Client: Which surface does my nanobody cover? Its target is a carrier domain-containing protein from Chloroflexota.

The target sequence is: MDRTKELTNFVESELAKGRKSNIKPDDDLLSEGIIDSLGILQLVSFIEEKFNIQVDDEDVVLENFQSIASLNNFLSAK

The starting nanobody is: QVQLVESGGGLVQAGGSLRLSCAASGSISRFGVMGWYRQAPGKQRELVAAISGSGITLYADSVKGRFTLSRDNAKNTVYLQMNSLKPEDTAVYYCNVIGNGEYWGQGTQVTVSS

Backbone model:
């Protein structure tokens, strides 16, 4: 299942809050400062609520949260 | 609206412990990330600890190993257990909820004497 649009909308509206728009799937969310550690927790809460997918402690790693594309791939494997 | 009620602050000697509580009330069906921030006089507010609805936690480096954040979803309450307190932990501690809105408590003073 492709969740790219929903993930992008959430990051732009709730985490970036106007500081960044038109986020592309490959944009590096962490190194560009679009999200920080708190933003990752907000994103996890969104994912669990919106998609009914459980995110475990070991899933919270840079590789999974580095971009919308990485996150979408991680969620598709769940 | 979400309302946050903090308790548990006070004066304590260095090396001591305190437990802060924050109860959330109101319309909380979208209860998101809960946490604690602190602000010392003349300094910017900083994140201390945060916890997701499923229990994933995040701590500032300065408090790791000394502070433990836990969450009771049945009571919509988070607890910050603060051990091995230091004078530099002196601050106003604010409870925070962020989700489909951002809500703050009024703050509780923690003073650690040497």
């Amino acid at each position: 299942m492709d969740r790219t649009k929903e993930l992008t909308n959430f990051v732009e509206s709730e985490l970036a809050k106007g500081r960044k728009s038109n986020i592309k799937p490959d944009d590096d969310l962490l190194s560009e400062g679009i999200i920080d550690s708190l933003g990752i927790l907000q994103l996890v809460s969104f994912i669990e609520e919106k998609f009914n997918i459980q995110v475990d402690d070991e899933d919270v790693v840079l590789e999974n949260f580095q971009s919308i594309a990485s996150l979408n791939n991680f969620l598709s494997a769940k | 609206q979400v309302q946050l009620v903090e308790s548990g602050g006070g004066l304590v000697q260095a090396g001591g412990s305190l437990r802060l509580s924050c109860a959330a009330s109101g319309s909380i069906s979208r209860f998101g990330v809960m946490g604690w921030y602190r602000q010392a006089p003349g300094k910017q507010r900083e994140l201390v600890a945060a916890i997701s609805g499923s229990g994933i936690t995040l701590y500032a480096d300065s408090v790791k190993g000394r502070f433990t954040l836990s969450r009771d979803n049945a009571k919509n309450t988070v607890y910050l257990q603060m051990n091995s307190l230091k004078p530099e932990d002196t601050a106003v501690y604010y409870c925070n909820v962020i989700g489909n809105g951002e809500y703050w408590g009024q703050g509780t003073q923690v003073t650690v004497s040497s």

Consultant: It covers a mostly helical patch, with hydrophobic side chains beside acidic ones. The binder's V33, I56 and L58 surround target L41, its I98 rests on target Q42, and its S54 hydrogen-bonds to target E48. Numbering is sequential along each chain, not by an antibody scheme. All structures and effects here come from comparing predictions, not from measurements.

Client: What happens with G32D, S54D and I98F, one substitution in each CDR loop?

Consultant: Computed binding drops sharply, and no reliable pose emerges. Aspartate at 54 may repel its predecessor's partner, target E48, but the three effects cannot be separated.

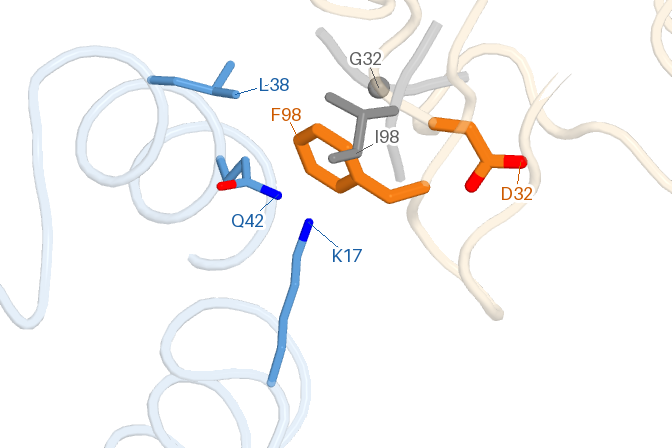
I98F and G32D with target K17, L38 and Q42; old side chains are gray, new ones orange and target residues blue. The close-ups each come from a single predicted structure, whose polar contacts are dashed; some don't hold up in repeat predictions, and the text doesn't count them.

Client: And V33Y in CDR1, with I51V and L58W in CDR2?

Consultant: That combination is predicted to be very harmful. The binder's placement is uncertain, though the original V33 and L58 both touch target L41, where two large rings might not fit. The starting design remains the running best.

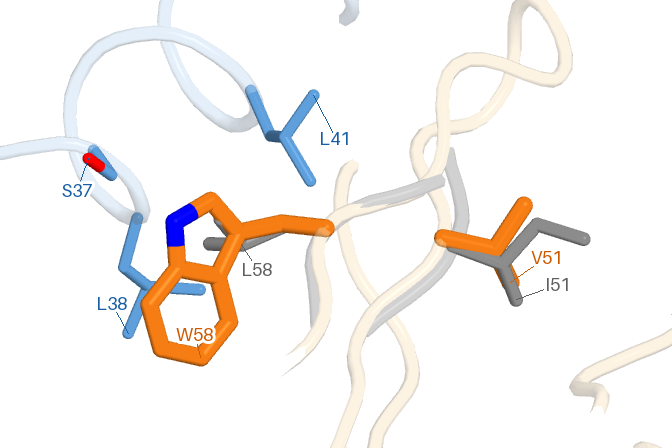
L58W and I51V, overlaid on the earlier pose, with target S37, L38 and L41.

Client: What about S52I alone, in CDR2?

Consultant: Computed binding goes down, so it is not kept. The serine only grazes target S45, and without a dependable pose for isoleucine, the contacts offer no explanation.

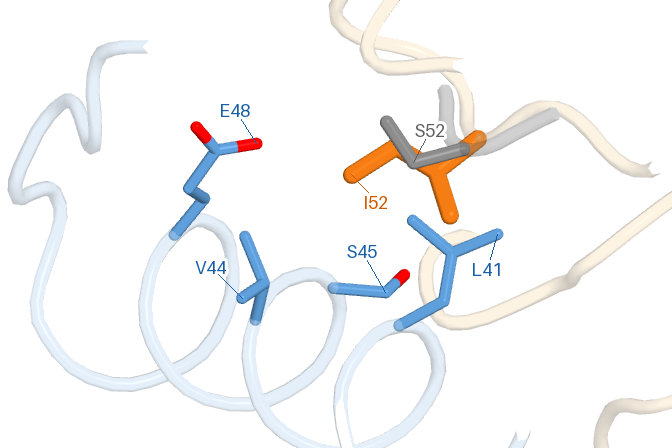
S52I with target L41, V44, S45 and E48.

Client: Suppose S52I comes with neighboring G53R, and N100H in CDR3?

Consultant: Computed binding rises greatly, making this the running best. I52 now lies against target L41, V44 and S45, plausibly burying surface that serine leaves open. R53 and H100 lightly touch target E49 and E14 respectively, and binder F31 meets target F46. Since S52I alone is unfavorable, the gain seems to need one or both companions.

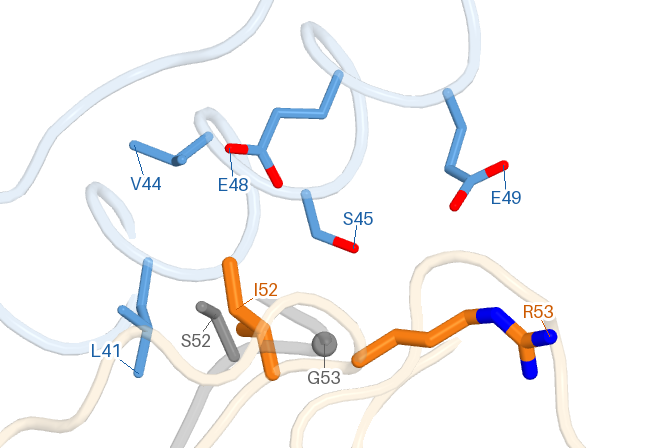
S52I and G53R with target L41, V44, S45, E48 and E49.

Client: On that background, what does S29V in CDR1 do?

Consultant: It is predicted to be helpful and is carried forward. Neither residue makes a lasting target contact, so the effect may be indirect, perhaps through loop shape.

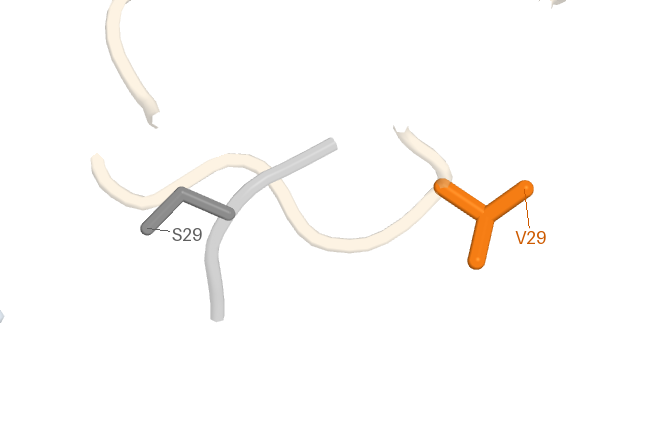
S29V, with the old binder overlaid on the new pose and no target residue close enough to draw.

Client: How about V29A, I56Y and L58G?

Consultant: Computed binding falls far below the running best, with no trustworthy pose. Glycine removes the side chain covering target S37 and L38, while tyrosine may crowd target L41. Either could contribute.

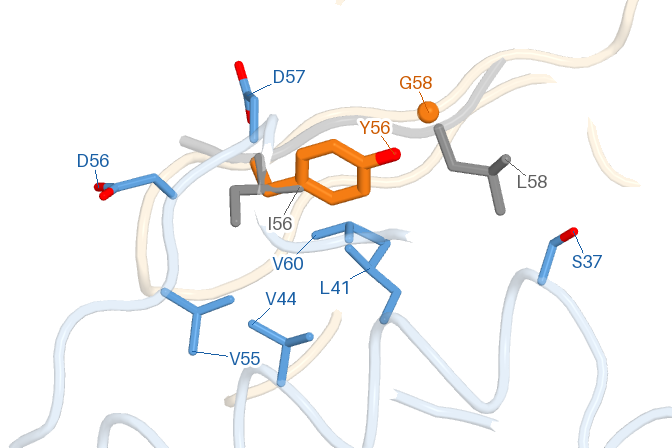
I56Y and L58G, overlaid on the earlier pose, with target S37, L41, V44 and V60.

Client: And I56L by itself, in CDR2?

Consultant: Computed binding is about unchanged, and the substitution is not adopted. Isoleucine touches target L41, while leucine, branching farther from the backbone, also reaches V44, D57 and V60. Broader contact need not improve a design.

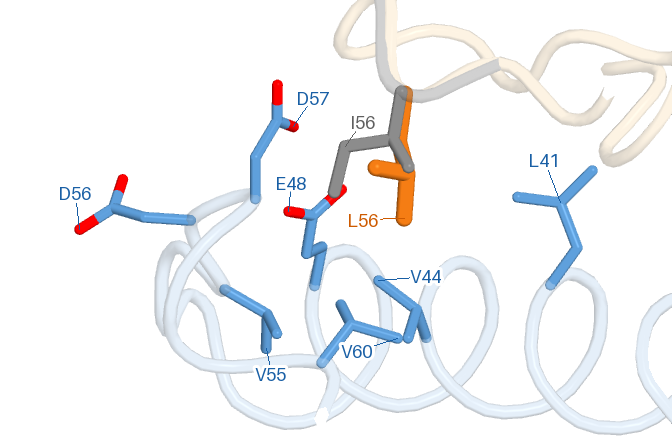
I56L with target L41, V44, D57 and V60.

Client: What do V33I, I52F and I56H do together?

Consultant: They are predicted to do considerable harm, leaving the pose unresolved. The existing I52 fits against target L41, V44 and S45, with I56 also on L41. Rigid rings may suit that space poorly, although this design isolates neither.

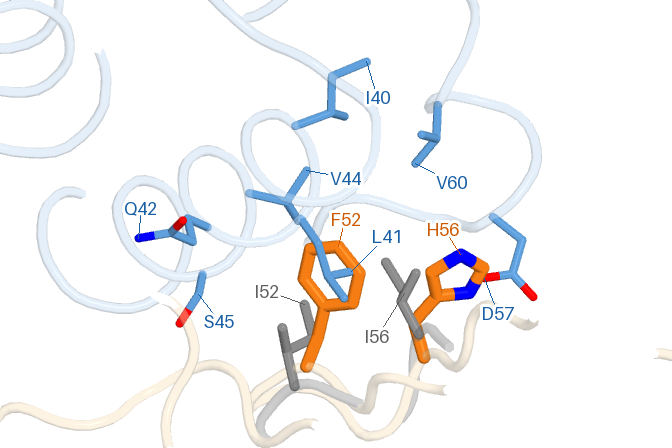
I52F and I56H, overlaid on the earlier pose, with target L41, V44, S45 and V60.

Client: What about V33I with I52N, plus E102A in CDR3?

Consultant: Computed binding goes down steeply. N52 hydrogen-bonds to target S45 and E48 but loses isoleucine's contact with V44, and binder R53 loses a salt bridge to target E49. I33 extends from target Q42 to L41 and S45, while position 102 makes no stable contact. The new hydrogen bonds may not repay the cost of taking polar groups out of water.

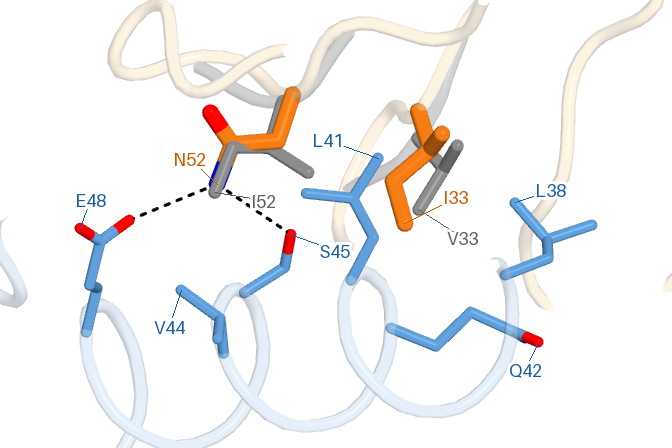
I52N and V33I with target L41, Q42, V44, S45 and E48.

Client: How does G99K in CDR3 fare?

Consultant: It is predicted to be harmless but no help, so the running best stands. Glycine has no regular partner, whereas lysine forms a salt bridge with target E49, and binder V33 gains contact with target L41. Competition with water may offset the charge pairing.

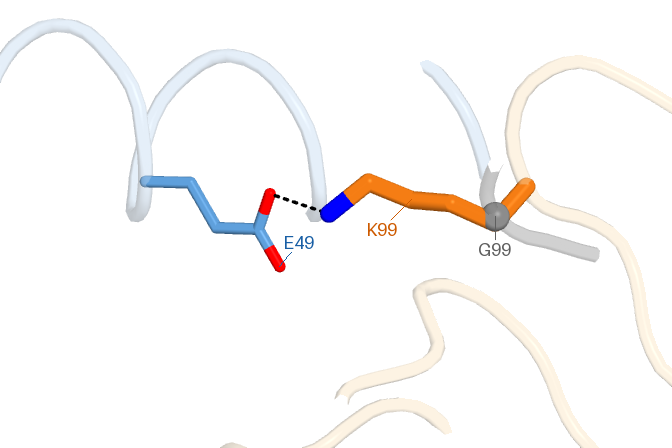
G99K with target E49.

Client: How does a design with R30Y, V33I and I56Y compare?

Consultant: Computed binding is much lower, the pose is uncertain, and none of the three is kept. R30Y in CDR1 removes the charge that forms a salt bridge with target E49, and tyrosine at 56 may crowd target L41. Either could play a part.

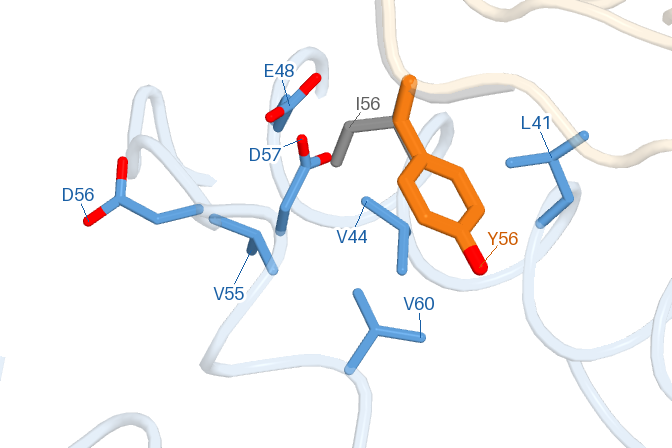
I56Y, overlaid on the earlier pose, with target L41, V44, E48 and V60.

Client: And I56L, G99K and G101V combined?

Consultant: Computed binding goes up, and all three join the running best. L56 again spreads over target L41, V44, D57 and V60, and K99 pairs with target E49. Binder V33 and L58 gain target L41 and binder F31 gains target E48, although the binder loses R53's salt bridge and S54's hydrogen bond. V101 in CDR3, like the glycine it replaces, has no consistent contact. As the other two are neutral separately, the benefit may reflect the combination or an indirect effect of valine.

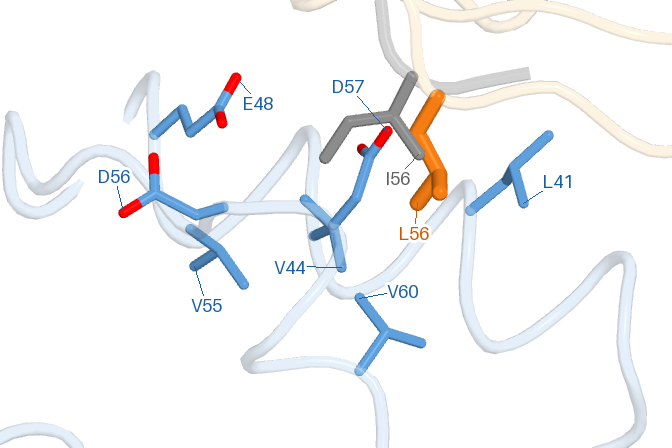
I56L with target L41, V44, D57 and V60.

Client: What follows from S54K, L56G and K99A?

Consultant: A large loss of computed binding follows, with no credible pose. S54 only brushes target E48, but the other substitutions remove leucine's hydrophobic contacts and the charge that pairs with target E49, which plausibly explains the fall.

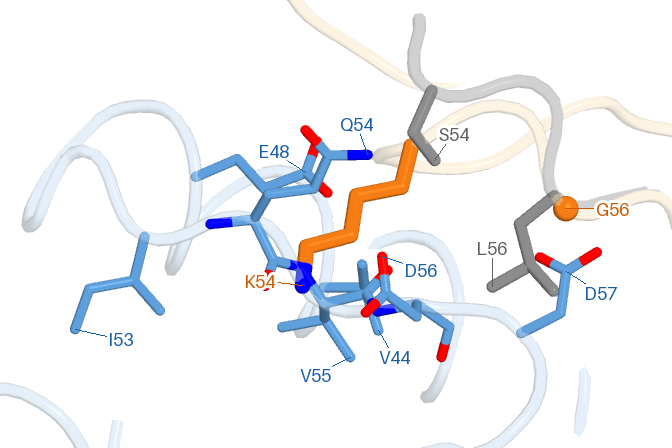
L56G and S54K, overlaid on the earlier pose, with target V44, E48 and D57.

Client: What about A50S in CDR2, with I98L and K99G?

Consultant: This design is predicted to be much worse. Position 50 still skims target L38 and L41, and L98 keeps target L38 and Q42. The K99 salt bridge goes, as does binder F31's contact with target E48. Because adding that lysine alone is neutral, its removal may be only part of the cause.

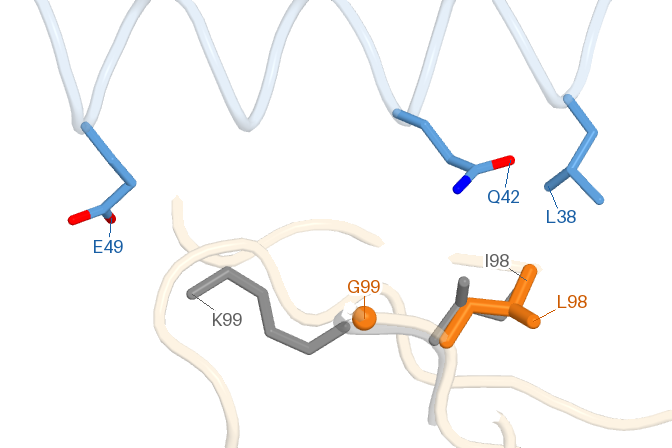
I98L and K99G with target L38, Q42 and E49.

Client: And I52S, L56I and H100D?

Consultant: Computed binding declines heavily. S52 hardly reaches the surface that isoleucine covers, and I56 retains only target L41. D100 loses histidine's hydrogen bond to target E14 and brings like charges together. Binder F31 loses its hold on target S45 and E48, and new hydrogen bonds to them from binder G32 and S54 apparently do not compensate.

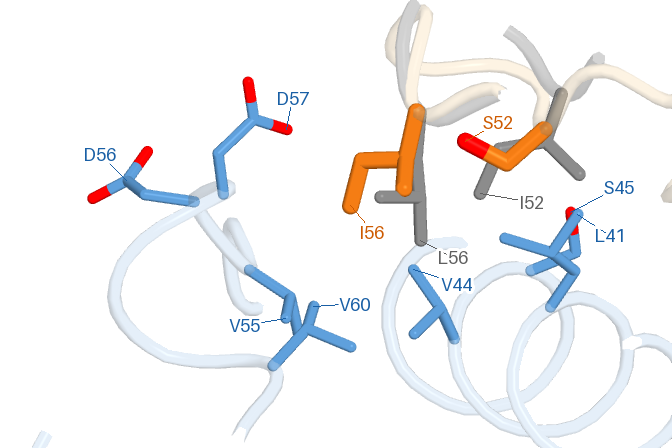
L56I and I52S with target L41, V44, S45, D57 and V60.

Client: How do A50G, I51F and L58F, all in CDR2, turn out?

Consultant: They are predicted to be severely harmful, and the binder has no settled placement. A50 and I51 make only glancing contacts, so replacing them may disturb the loop itself. Phenylalanine may also miss leucine's fit against target S37, L38 and L41.

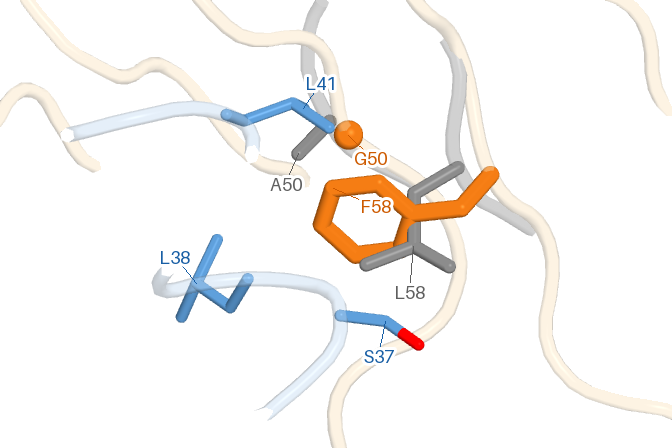
L58F and A50G, overlaid on the earlier pose, with target S37, L38 and L41.

Client: What does L58T do alone?

Consultant: It lowers computed binding a great deal. Threonine keeps target L41 but loses S37 and L38. This isolated substitution suggests that the site needs leucine's reach and nonpolar surface.

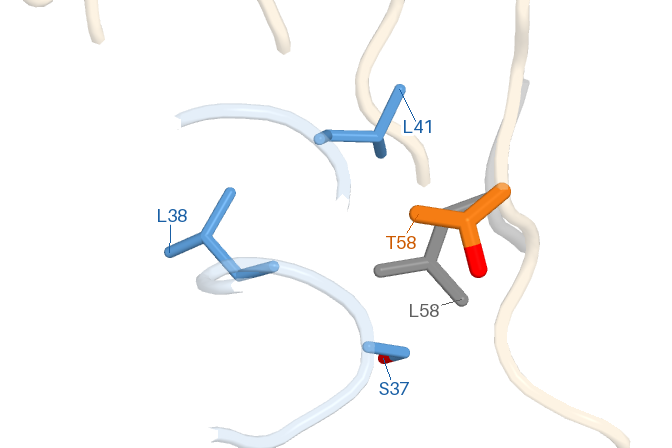
L58T with target S37, L38 and L41.

Client: And F31Y, V33Q and L56Y?

Consultant: Computed binding is far lower, with no convincing pose. Glutamine puts a polar group where valine meets target L41 and Q42, and tyrosine may be too bulky for leucine's place by target V44 and V60. The role of the added hydroxyl at 31 is unclear.

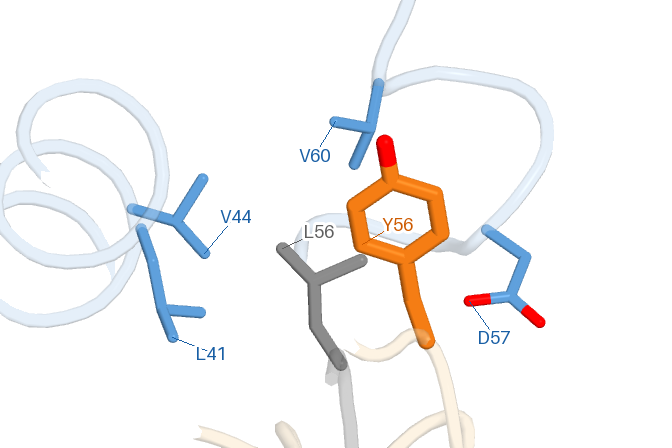
L56Y with target L41, V44, D57 and V60.

Client: Which design is best overall?

Consultant: The one carrying S29V, S52I, G53R, I56L, G99K, N100H and G101V. Its computed binding is far above the start, and its interface is predicted with confidence.

Its sequence is: QVQLVESGGGLVQAGGSLRLSCAASGSIVRFGVMGWYRQAPGKQRELVAAIIRSGLTLYADSVKGRFTLSRDNAKNTVYLQMNSLKPEDTAVYYCNVIKHVEYWGQGTQVTVSS

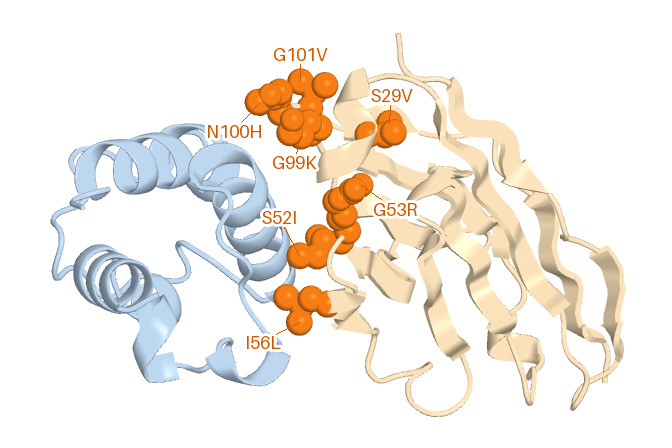
The final complex, with the target pale blue, the binder pale orange and side chains that differ from the start as orange spheres.

Client: So what does this target want from a binder?

Consultant: The predictions favor branched, nonpolar side chains over target L38, L41, Q42 and V44, supplied by binder V33, I52, L56, L58 and I98. L58 has the clearest individual support, while I52 is favored only in combination. At the acidic edge, binder K99 pairs with target E49, H100 hydrogen-bonds to target E14, and F31 lies on target E48 and E49 while its backbone bonds to S45.

The predictions disfavor designs that bring rings or small or polar residues to binder positions 52, 56 and 58, or aspartates near the target's glutamates, though most of that evidence comes from grouped substitutions.